# Arg18 and Its Neighbors: A Nanobody Against an HPr-Family Protein

Start with the target's Arg18. Its long side chain carries a positive charge, in a site that also offers oily side chains (Ile22, Leu81, Val85), polar ones (Gln25, Asn26, Ser29), and two lysines, Lys28 and Lys80. Any binder that settles here has to come to terms with that mixture.

The target is an HPr family phosphocarrier protein from an archaeon, possibly one domain of a longer chain. The binder is a nanobody, which meets its target through three loops: CDR1, CDR2 and CDR3. Residues in both proteins are numbered straight along the chain shown, not by an antibody scheme.

Both the structures and the binding outcomes here were computed from models of the two proteins together; nothing was measured.

Target sequence: MTREVRLKVVNKSGLHARPAAIFVQNAKSFSSRIVVRKNGKSADSKNILQLLSLGIDMGDEIEIVAEGPDEDKAIEHLTKLLLEVLPEQDK

Starting binder sequence: EVQLVESGGGLVQTGDSLRLSCAASGSYILYGDMAWFRQAPGKQRELVARVNFGGQTNYADFAKVRFTISRDTAKQTVYLQMSSLRPEDTAVYYCAVFFGSYEYWGQGTQVTVSS

Modelled complex:
Amino acid sequence: MTREVRLKVVNKSGLHARPAAIFVQNAKSFSSRIVVRKNGKSADSKNILQLLSLGIDMGDEIEIVAEGPDEDKAIEHLTKLLLEVLPEQDK
Amino acid sequence: EVQLVESGGGLVQTGDSLRLSCAASGSYILYGDMAWFRQAPGKQRELVARVNFGGQTNYADFAKVRFTISRDTAKQTVYLQMSSLRPEDTAVYYCAVFFGSYEYWGQGTQVTVSS
Repeated sequence: MTREVRLKVVNKSGLHARPAAIFVQNAKSFSSRIVVRKNGKSADSKNILQLLSLGIDMGDEIEIVAEGPDEDKAIEHLTKLLLEVLPEQDK
Repeated sequence: EVQLVESGGGLVQTGDSLRLSCAASGSYILYGDMAWFRQAPGKQRELVARVNFGGQTNYADFAKVRFTISRDTAKQTVYLQMSSLRPEDTAVYYCAVFFGSYEYWGQGTQVTVSS
């Protein structure tokens, strides 16, 4: 099965620098294949260089797609990371 | 802020088992990796074991057979089960949390294994 979610990025730095590193670290907790998409471009969520290449800024809409045995947990965890944890850490 | 409190250390004999616990407090512990390190007198601090939120583990070679790291996310606690202890396991054992580039460390708990 596949799970996906569309989210608006709300932390100040977007997915650059330290927030990106935190996101990749958390994506690596899951065995599912997890892809981040922006404007038709895709990145492996577990590859910091690919993720940074998307240039994800505050206010951007992204899609996260997870496929694998823990896909539901991955989407739930990463959604909370993006919407709750990163905005508090990166003001 | 993150606080880490280790417990369970002590003096034991060769061959004994011992379970270390580390209670973590902080809003974002679930989003970090938890780990045990140790430092014997005169030696550099070294990784023992590390576990992420998903339960994936990484062990130092000396720990792979005899030690088990486990994590209770509901209690925000990480454990190190040590079996078949040897005098060379004598060290201060430190709990750590890694959240991206941020590092948080406990004060350590002494483990002494007598022959």

In the starting model, CDR1 placed Tyr28 against the target's Val85, Tyr31 among Asn26, His77, Leu81 and Val85, and Asp33 on Gln25. CDR2 covered Ser29 with Asn52 and Phe53. In CDR3, Phe99 sat on Ile22, Val85 and Gln89, the backbones of Phe98 and Gly100 hydrogen-bonded to Gln25, and Ser101 and Tyr102 reached Arg18. Each mutant below changed the working design, meaning the best one so far, and each is a chance to guess before reading on.

## Gln25, Arg18 and the CDR1 pocket

The first mutant combined D33Y, R50W and Y102D. Asp33 had hydrogen-bonded to the target's Gln25, Arg50 had only grazed that same residue, and Tyr102 had both hydrogen-bonded to Arg18 and lain against it. The binder bearing D33Y, R50W and Y102D was predicted to stick to the target far worse than the working design. The model could not settle on a binding arrangement, so there were no new contacts to read. Two bulky aromatic rings had arrived near Gln25, and crowding there is one possible reason, but the three substitutions can't be separated. The starting design stayed in place.

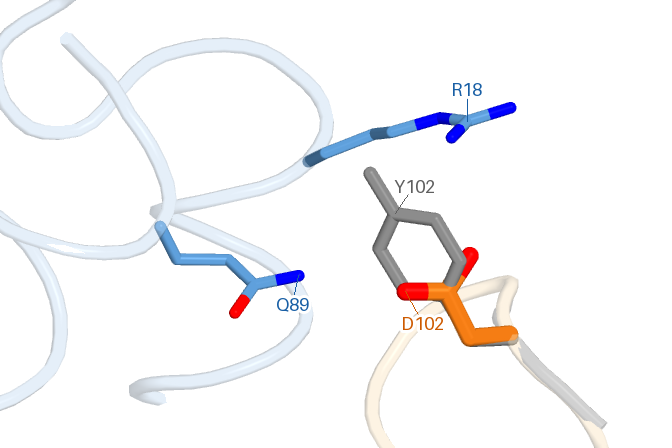
Close-up of Y102D laid onto the earlier design's pose, near the target's Arg18 and Gln89, with the old side chain in gray, the new one in orange and the target's residues in blue. Each close-up shows one of several predicted models, with close polar atoms joined by dashes; the text follows the consensus of the predictions, so the two can differ.

Next came Y31F with F53I. Tyr31 had packed on the target's Asn26, His77, Leu81 and Val85, with its backbone bonded to Asn26. Phe53 had covered Ser29, Phe30 and His77, with a backbone hydrogen bond to Ser29. It seemed, from the prediction, that the Y31F, F53I variant bound the target far less strongly than the working design. Phe31 kept all of Tyr31's contacts and added Lys80. Ile53 touched Asn26 and Ser29 but lost Phe30, His77 and the backbone bond. Asp33 also came away from Gln25, while Tyr102 picked up Gln89. The losses at 53 suggest that a flat ring covered this patch better than a branched aliphatic chain. The working design did not change.

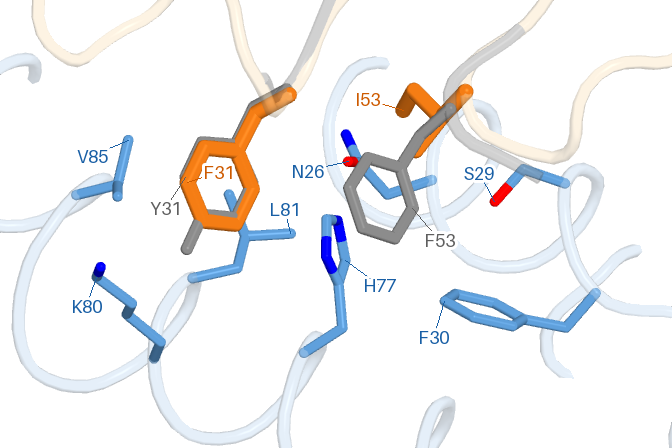
Close-up of Y31F and F53I beside the target's Asn26, Ser29, Phe30, His77, Lys80, Leu81 and Val85.

The third mutant paired Y31R with N52S. Tyr31 filled the pocket just described, and Asn52 rested on the target's Ser29. There was reason to expect that Y31R and N52S made binding to the target far weaker. No dependable pose emerged. Arginine brings a positive charge to a spot lined partly by Leu81 and Val85, which probably suited it poorly, though N52S may have contributed. Both substitutions were dropped.

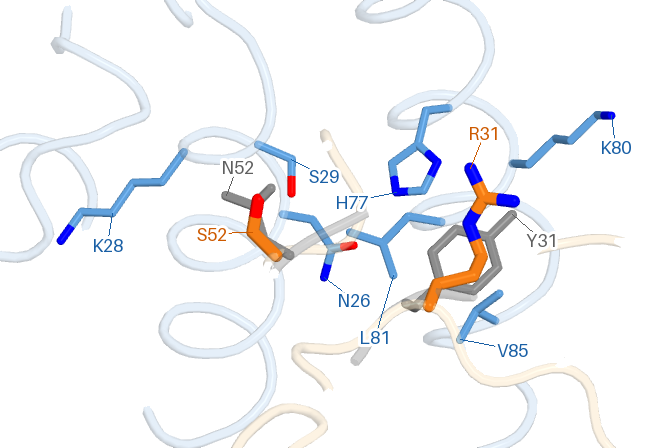
Close-up of Y31R and N52S laid onto the earlier design's pose, near the target's Asn26, Lys28, Ser29, His77, Lys80, Leu81 and Val85.

## The Ser29 turn and the Phe99 patch

G54F came together with E103D. Gly54 skimmed the target's Ser29, and Glu103 had no lasting contact with the target. The binder bearing G54F and E103D was predicted to stick to the target far worse than the working design. Again the modeled interface was too uncertain to interpret. A glycine has no side chain, so a large ring at 54 may simply have lacked room. The earlier sequence was kept.

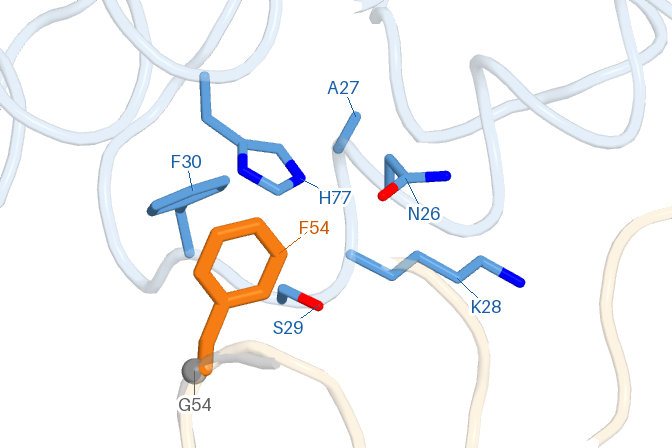
Close-up of G54F laid onto the earlier design's pose, near the target's Asn26, Ala27, Lys28, Ser29, Phe30 and His77.

Another mutant carried G54L and F99S. Gly54 still only brushed Ser29, while Phe99 covered the target's Ile22, Val85 and Gln89. It seemed, on the computed evidence, that the G54L, F99S variant bound the target far less strongly than the working design. The model offered no trustworthy placement. Serine is small and polar, a weak replacement for a ring against Ile22 and Val85, but the added leucine could also have done harm. Neither substitution was kept.

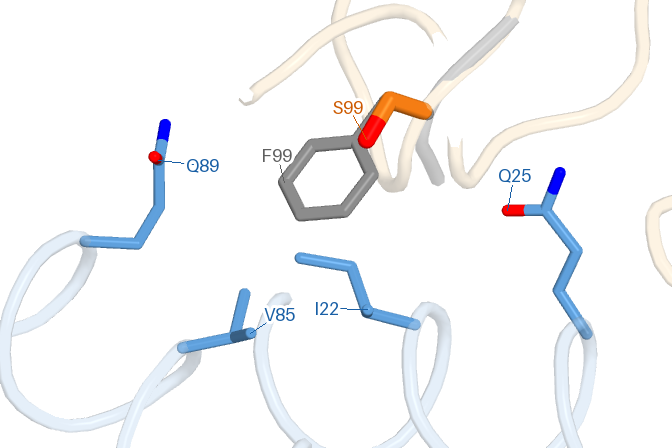
Close-up of F99S laid onto the earlier design's pose, near the target's Ile22, Gln25, Val85 and Gln89.

Then D33Q, N52Q and F99T were made together. Asp33 held Gln25, Asn52 lay on Ser29, and Phe99 covered Ile22, Val85 and Gln89. There was reason to expect that D33Q, N52Q and F99T made binding to the target far weaker. The complex could not be modeled with any certainty. Threonine, like serine, gives up the ring at 99, a plausible part of the loss, with the other two changes still in the frame. The working design stood.

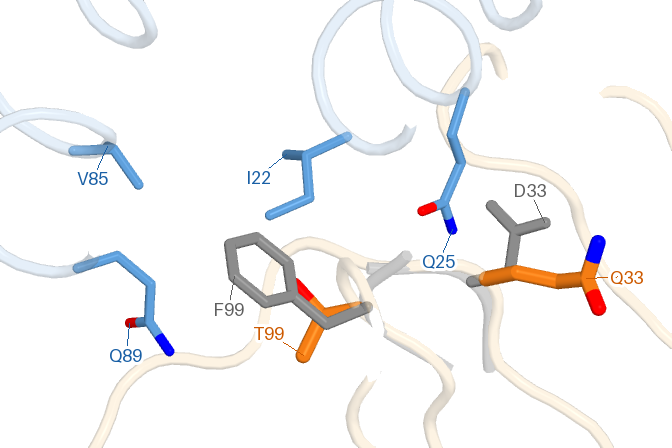
Close-up of F99T and D33Q laid onto the earlier design's pose, near the target's Ile22, Gln25, Val85 and Gln89.

## Across all three loops

One mutant touched every loop: Y31T in CDR1, G54L in CDR2 and F98L in CDR3. Tyr31 filled its pocket by Asn26, His77, Leu81 and Val85, Gly54 grazed Ser29, and Phe98 used its backbone to bond Gln25. The binder bearing Y31T, G54L and F98L was predicted to stick to the target far worse than the working design. No reliable contacts came out of the model. Threonine is much smaller than tyrosine and could not have covered as much of that pocket, but this set doesn't show which change mattered most. None went forward.

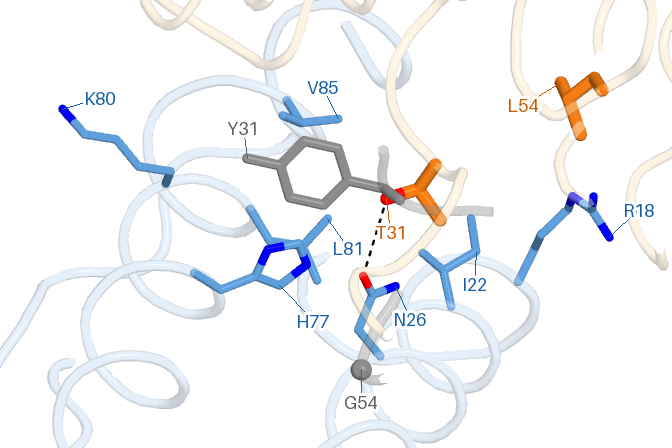
Close-up of Y31T and G54L, with the target's Arg18, Ile22, Asn26, His77, Lys80, Leu81 and Val85.

Y31R returned, this time beside G32Y. Tyr31 had its usual contacts, and Gly32 came only marginally near the target's Gln25. It seemed, going by the prediction, that the Y31R, G32Y variant bound the target far less strongly than the working design. The pose was once more unresolved. The charge objection to arginine at 31 still applies, and a large side chain in place of Gly32 may have added strain. The working design was unchanged.

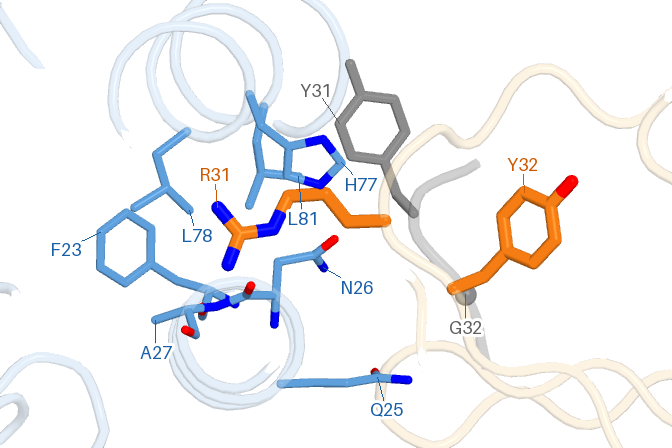
Close-up of Y31R and G32Y laid onto the earlier design's pose, near the target's Phe23, Gln25, Asn26, Ala27, His77, Leu78 and Leu81.

G54S and F99W made a gentler-looking pair. Gly54 just reached Ser29, and Phe99 covered Ile22, Val85 and Gln89. There was reason to expect that G54S and F99W made binding to the target far weaker. The model gave no firm interface. Tryptophan is aromatic but larger than phenylalanine, so size may have been the trouble at 99. That is a guess, since serine at 54 changed too. Both were set aside.

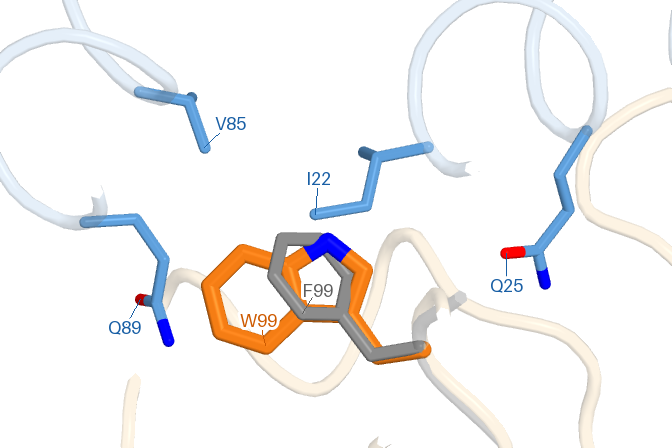
Close-up of F99W laid onto the earlier design's pose, near the target's Ile22, Gln25, Val85 and Gln89.

## CDR1 and the Arg18 contacts together

This mutant joined Y31F, S101E and Y102D. Tyr31 sat among Asn26, His77, Leu81 and Val85. Ser101 hydrogen-bonded to the target's Arg18, and Tyr102 both bonded to and packed on it. The binder bearing Y31F, S101E and Y102D was predicted to stick to the target better than the working design. Phe31 kept its backbone bond and packing and added Lys80. Asp102 formed a salt bridge with Arg18, Glu101 made no steady contact, and Tyr28 gained Gln89. Opposite charges at 102 and Arg18 are a likely help, though the gain belongs to the set. All three were carried forward, so the working design now had Phe31, Glu101 and Asp102.

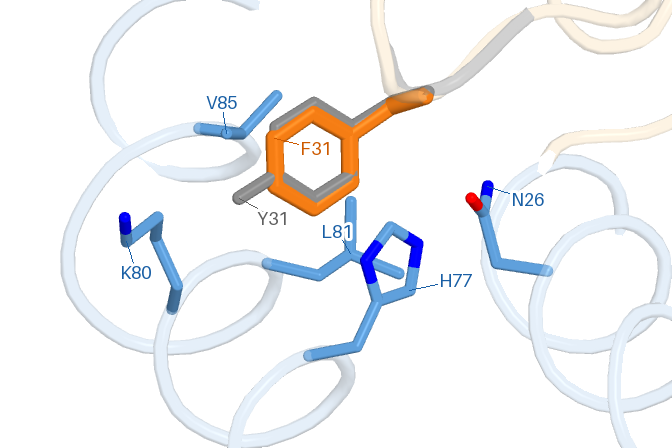
Close-up of Y31F beside the target's Asn26, His77, Lys80, Leu81 and Val85.

## Tyr28 and Gly100

On that new background came Y28S with G100V. Tyr28 now packed on the target's Val85, Glu88 and Gln89, and Gly100 gave a backbone hydrogen bond to Gln25. It seemed, as computed, that the Y28S, G100V variant bound the target far less strongly than the working design. The predicted arrangement was not credible enough to read. Serine is too small to replace tyrosine's broad packing, and valine adds bulk where glycine had none; either could have hurt. The working design kept Tyr28 and Gly100.

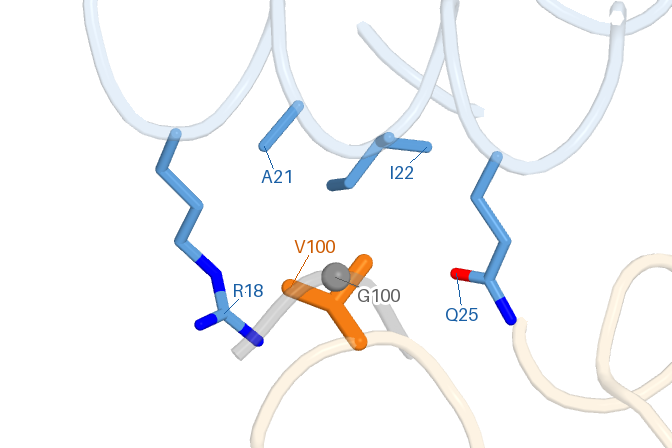
Close-up of G100V near the target's Arg18, Ala21, Ile22 and Gln25.

The next mutant held F31T, F99V and G100Y. Phe31 packed on Asn26, His77, Lys80, Leu81 and Val85, Phe99 on Ile22, Val85 and Gln89, and Gly100 bonded Gln25 through its backbone. There was reason to expect that F31T, F99V and G100Y made binding to the target far weaker. Here the contacts could be read. Thr31 kept its backbone bond but packed only on Leu81 and Val85, and Val99 touched only Ile22. Tyr100 kept the bond to Gln25 and gained Arg18 and Ala21. Elsewhere, Tyr28 lost Glu88 and Asp33 lost Gln25. Smaller side chains at 31 and 99 covered less of the target, which probably outweighed what Tyr100 added. None was adopted.

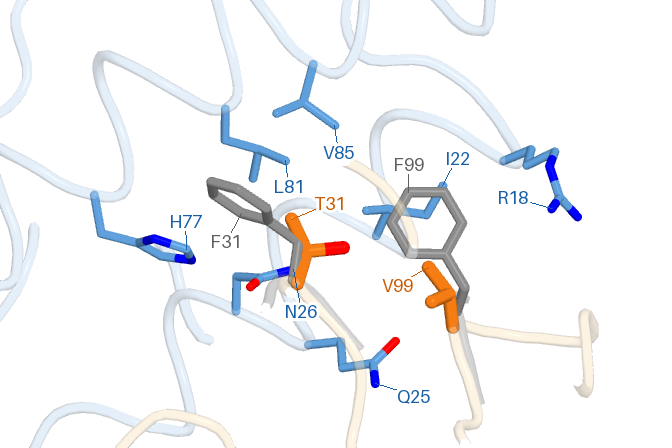
Close-up of F31T and F99V beside the target's Arg18, Ile22, Gln25, Asn26, His77, Leu81 and Val85.

## CDR2 and the Gln25 side

F31L, N52T and Q56S followed. Phe31 filled its pocket, Asn52 rested on the target's Ser29, and Gln56 made slight contact with Lys28 and Ser29. The binder bearing F31L, N52T and Q56S was predicted to stick to the target far worse than the working design. The model failed to place it convincingly. Leucine is oily but not aromatic, which hints that oiliness alone may not satisfy the pocket, although the CDR2 changes cloud the point. The working design kept its earlier residues.

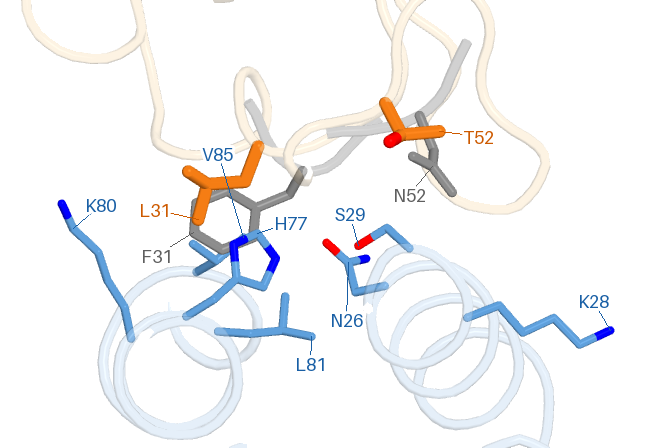
Close-up of F31L and N52T near the target's Asn26, Lys28, Ser29, His77, Lys80, Leu81 and Val85.

R50I, N52E and G54M changed CDR2 alone. Arg50 was only marginally near Gln25, Asn52 lay on Ser29, and Gly54 touched Ser29 lightly. It seemed, by prediction, that the R50I, N52E, G54M variant bound the target far less strongly than the working design. No stable picture of the interface resulted. The old contacts were modest and don't explain so large a drop, though a long side chain at 54 again replaced none at all. All three were discarded.

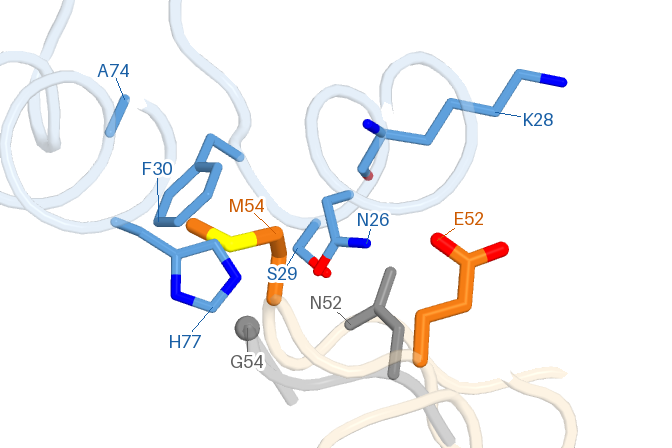
Close-up of G54M and N52E laid onto the earlier design's pose, near the target's Asn26, Lys28, Ser29, Phe30, Ala74 and His77.

Y28S reappeared with D33E and R50D. Tyr28 packed on Val85, Glu88 and Gln89, Asp33 bonded and packed on Gln25, and Arg50 barely met Gln25. There was reason to expect that Y28S, D33E and R50D made binding to the target far weaker. The pose could not be trusted. Losing tyrosine's packing at 28 is a fair suspicion. Glutamate keeps aspartate's charge but is longer, so charge alone may not be enough at 33. The working design held.

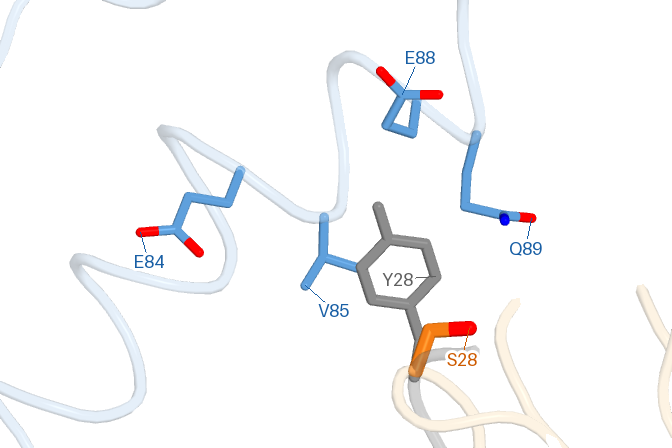
Close-up of Y28S laid onto the earlier design's pose, near the target's Glu84, Val85, Glu88 and Gln89.

## The rings at 53 and 99

The last mutant made F53Y and F99Y together. Phe53 packed on the target's Ser29, Phe30 and His77 with a backbone bond to Ser29, and Phe99 covered Ile22, Val85 and Gln89. The binder bearing F53Y and F99Y was predicted to stick to the target better than the working design. Tyr53 kept every one of those contacts. Tyr99 stayed on Ile22 and Gln89 and gained a hydrogen bond to Gln89, but gave up Val85; Tyr28 lost Val85 and Glu88. Tyrosine keeps the ring and adds a polar hydroxyl, which probably suits Gln89. Both substitutions were taken up.

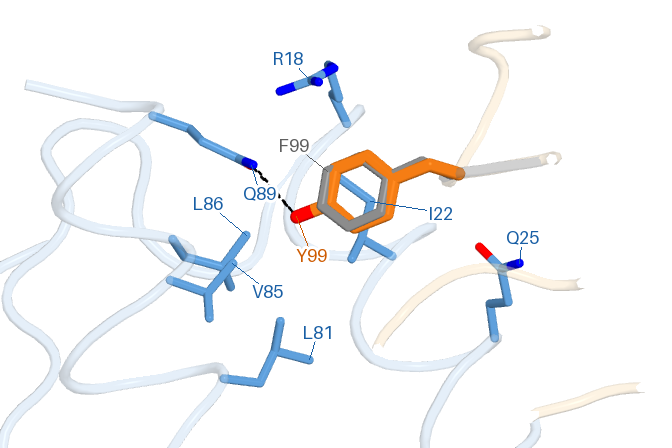
Close-up of F99Y beside the target's Arg18, Ile22, Gln25, Leu81, Val85, Leu86 and Gln89.

That made this mutant the best overall, with Phe31, Tyr53, Tyr99, Glu101 and Asp102 replacing the starting residues. Its binding was predicted to be far better than the starting design's, with a confidently modeled interface.

Final binder sequence: EVQLVESGGGLVQTGDSLRLSCAASGSYILFGDMAWFRQAPGKQRELVARVNYGGQTNYADFAKVRFTISRDTAKQTVYLQMSSLRPEDTAVYYCAVFYGEDEYWGQGTQVTVSS

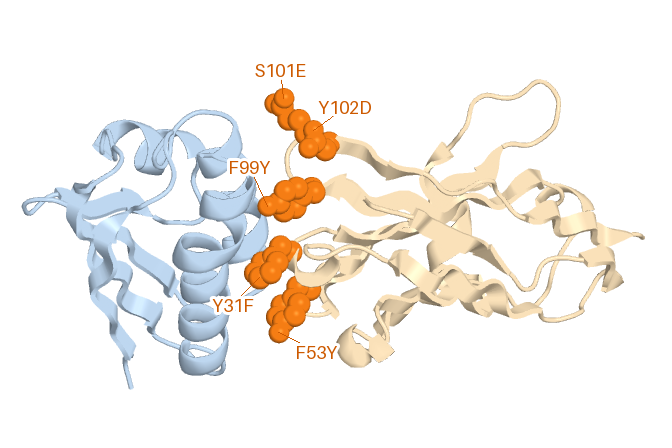
The whole final complex, with the target in pale blue, the binder in pale orange, and the side chains that differ from the start as orange spheres.

## What this target wants from a binder

The predictions favor an aromatic residue at 31, set among Asn26, His77, Lys80, Leu81 and Val85. Phenylalanine was in an improved design, while arginine, threonine and leucine appeared only in losing ones. Position 53 also favored a ring, against Ser29, Phe30 and His77. At 99, tyrosine served Ile22 and Gln89; serine, threonine, valine and the larger tryptophan all came in mutants that fared far worse.

Facing Arg18, the predictions favor an acid at 102. It was not sufficient by itself, since Y102D also sat in the losing first mutant. Glu101 came along with the gain but has no contact to explain a role.

Several original residues look worth keeping: Tyr28 for its packing, Asp33 for Gln25, Asn52 for Ser29, and the glycines at 54 and 100, where every added side chain tried came with a large predicted loss. The backbone bonds to Gln25, Asn26 and Ser29 deserve protection too. Since every mutant changed at least two residues, these are leanings to test one substitution at a time, and whether the final design truly binds remains unknown.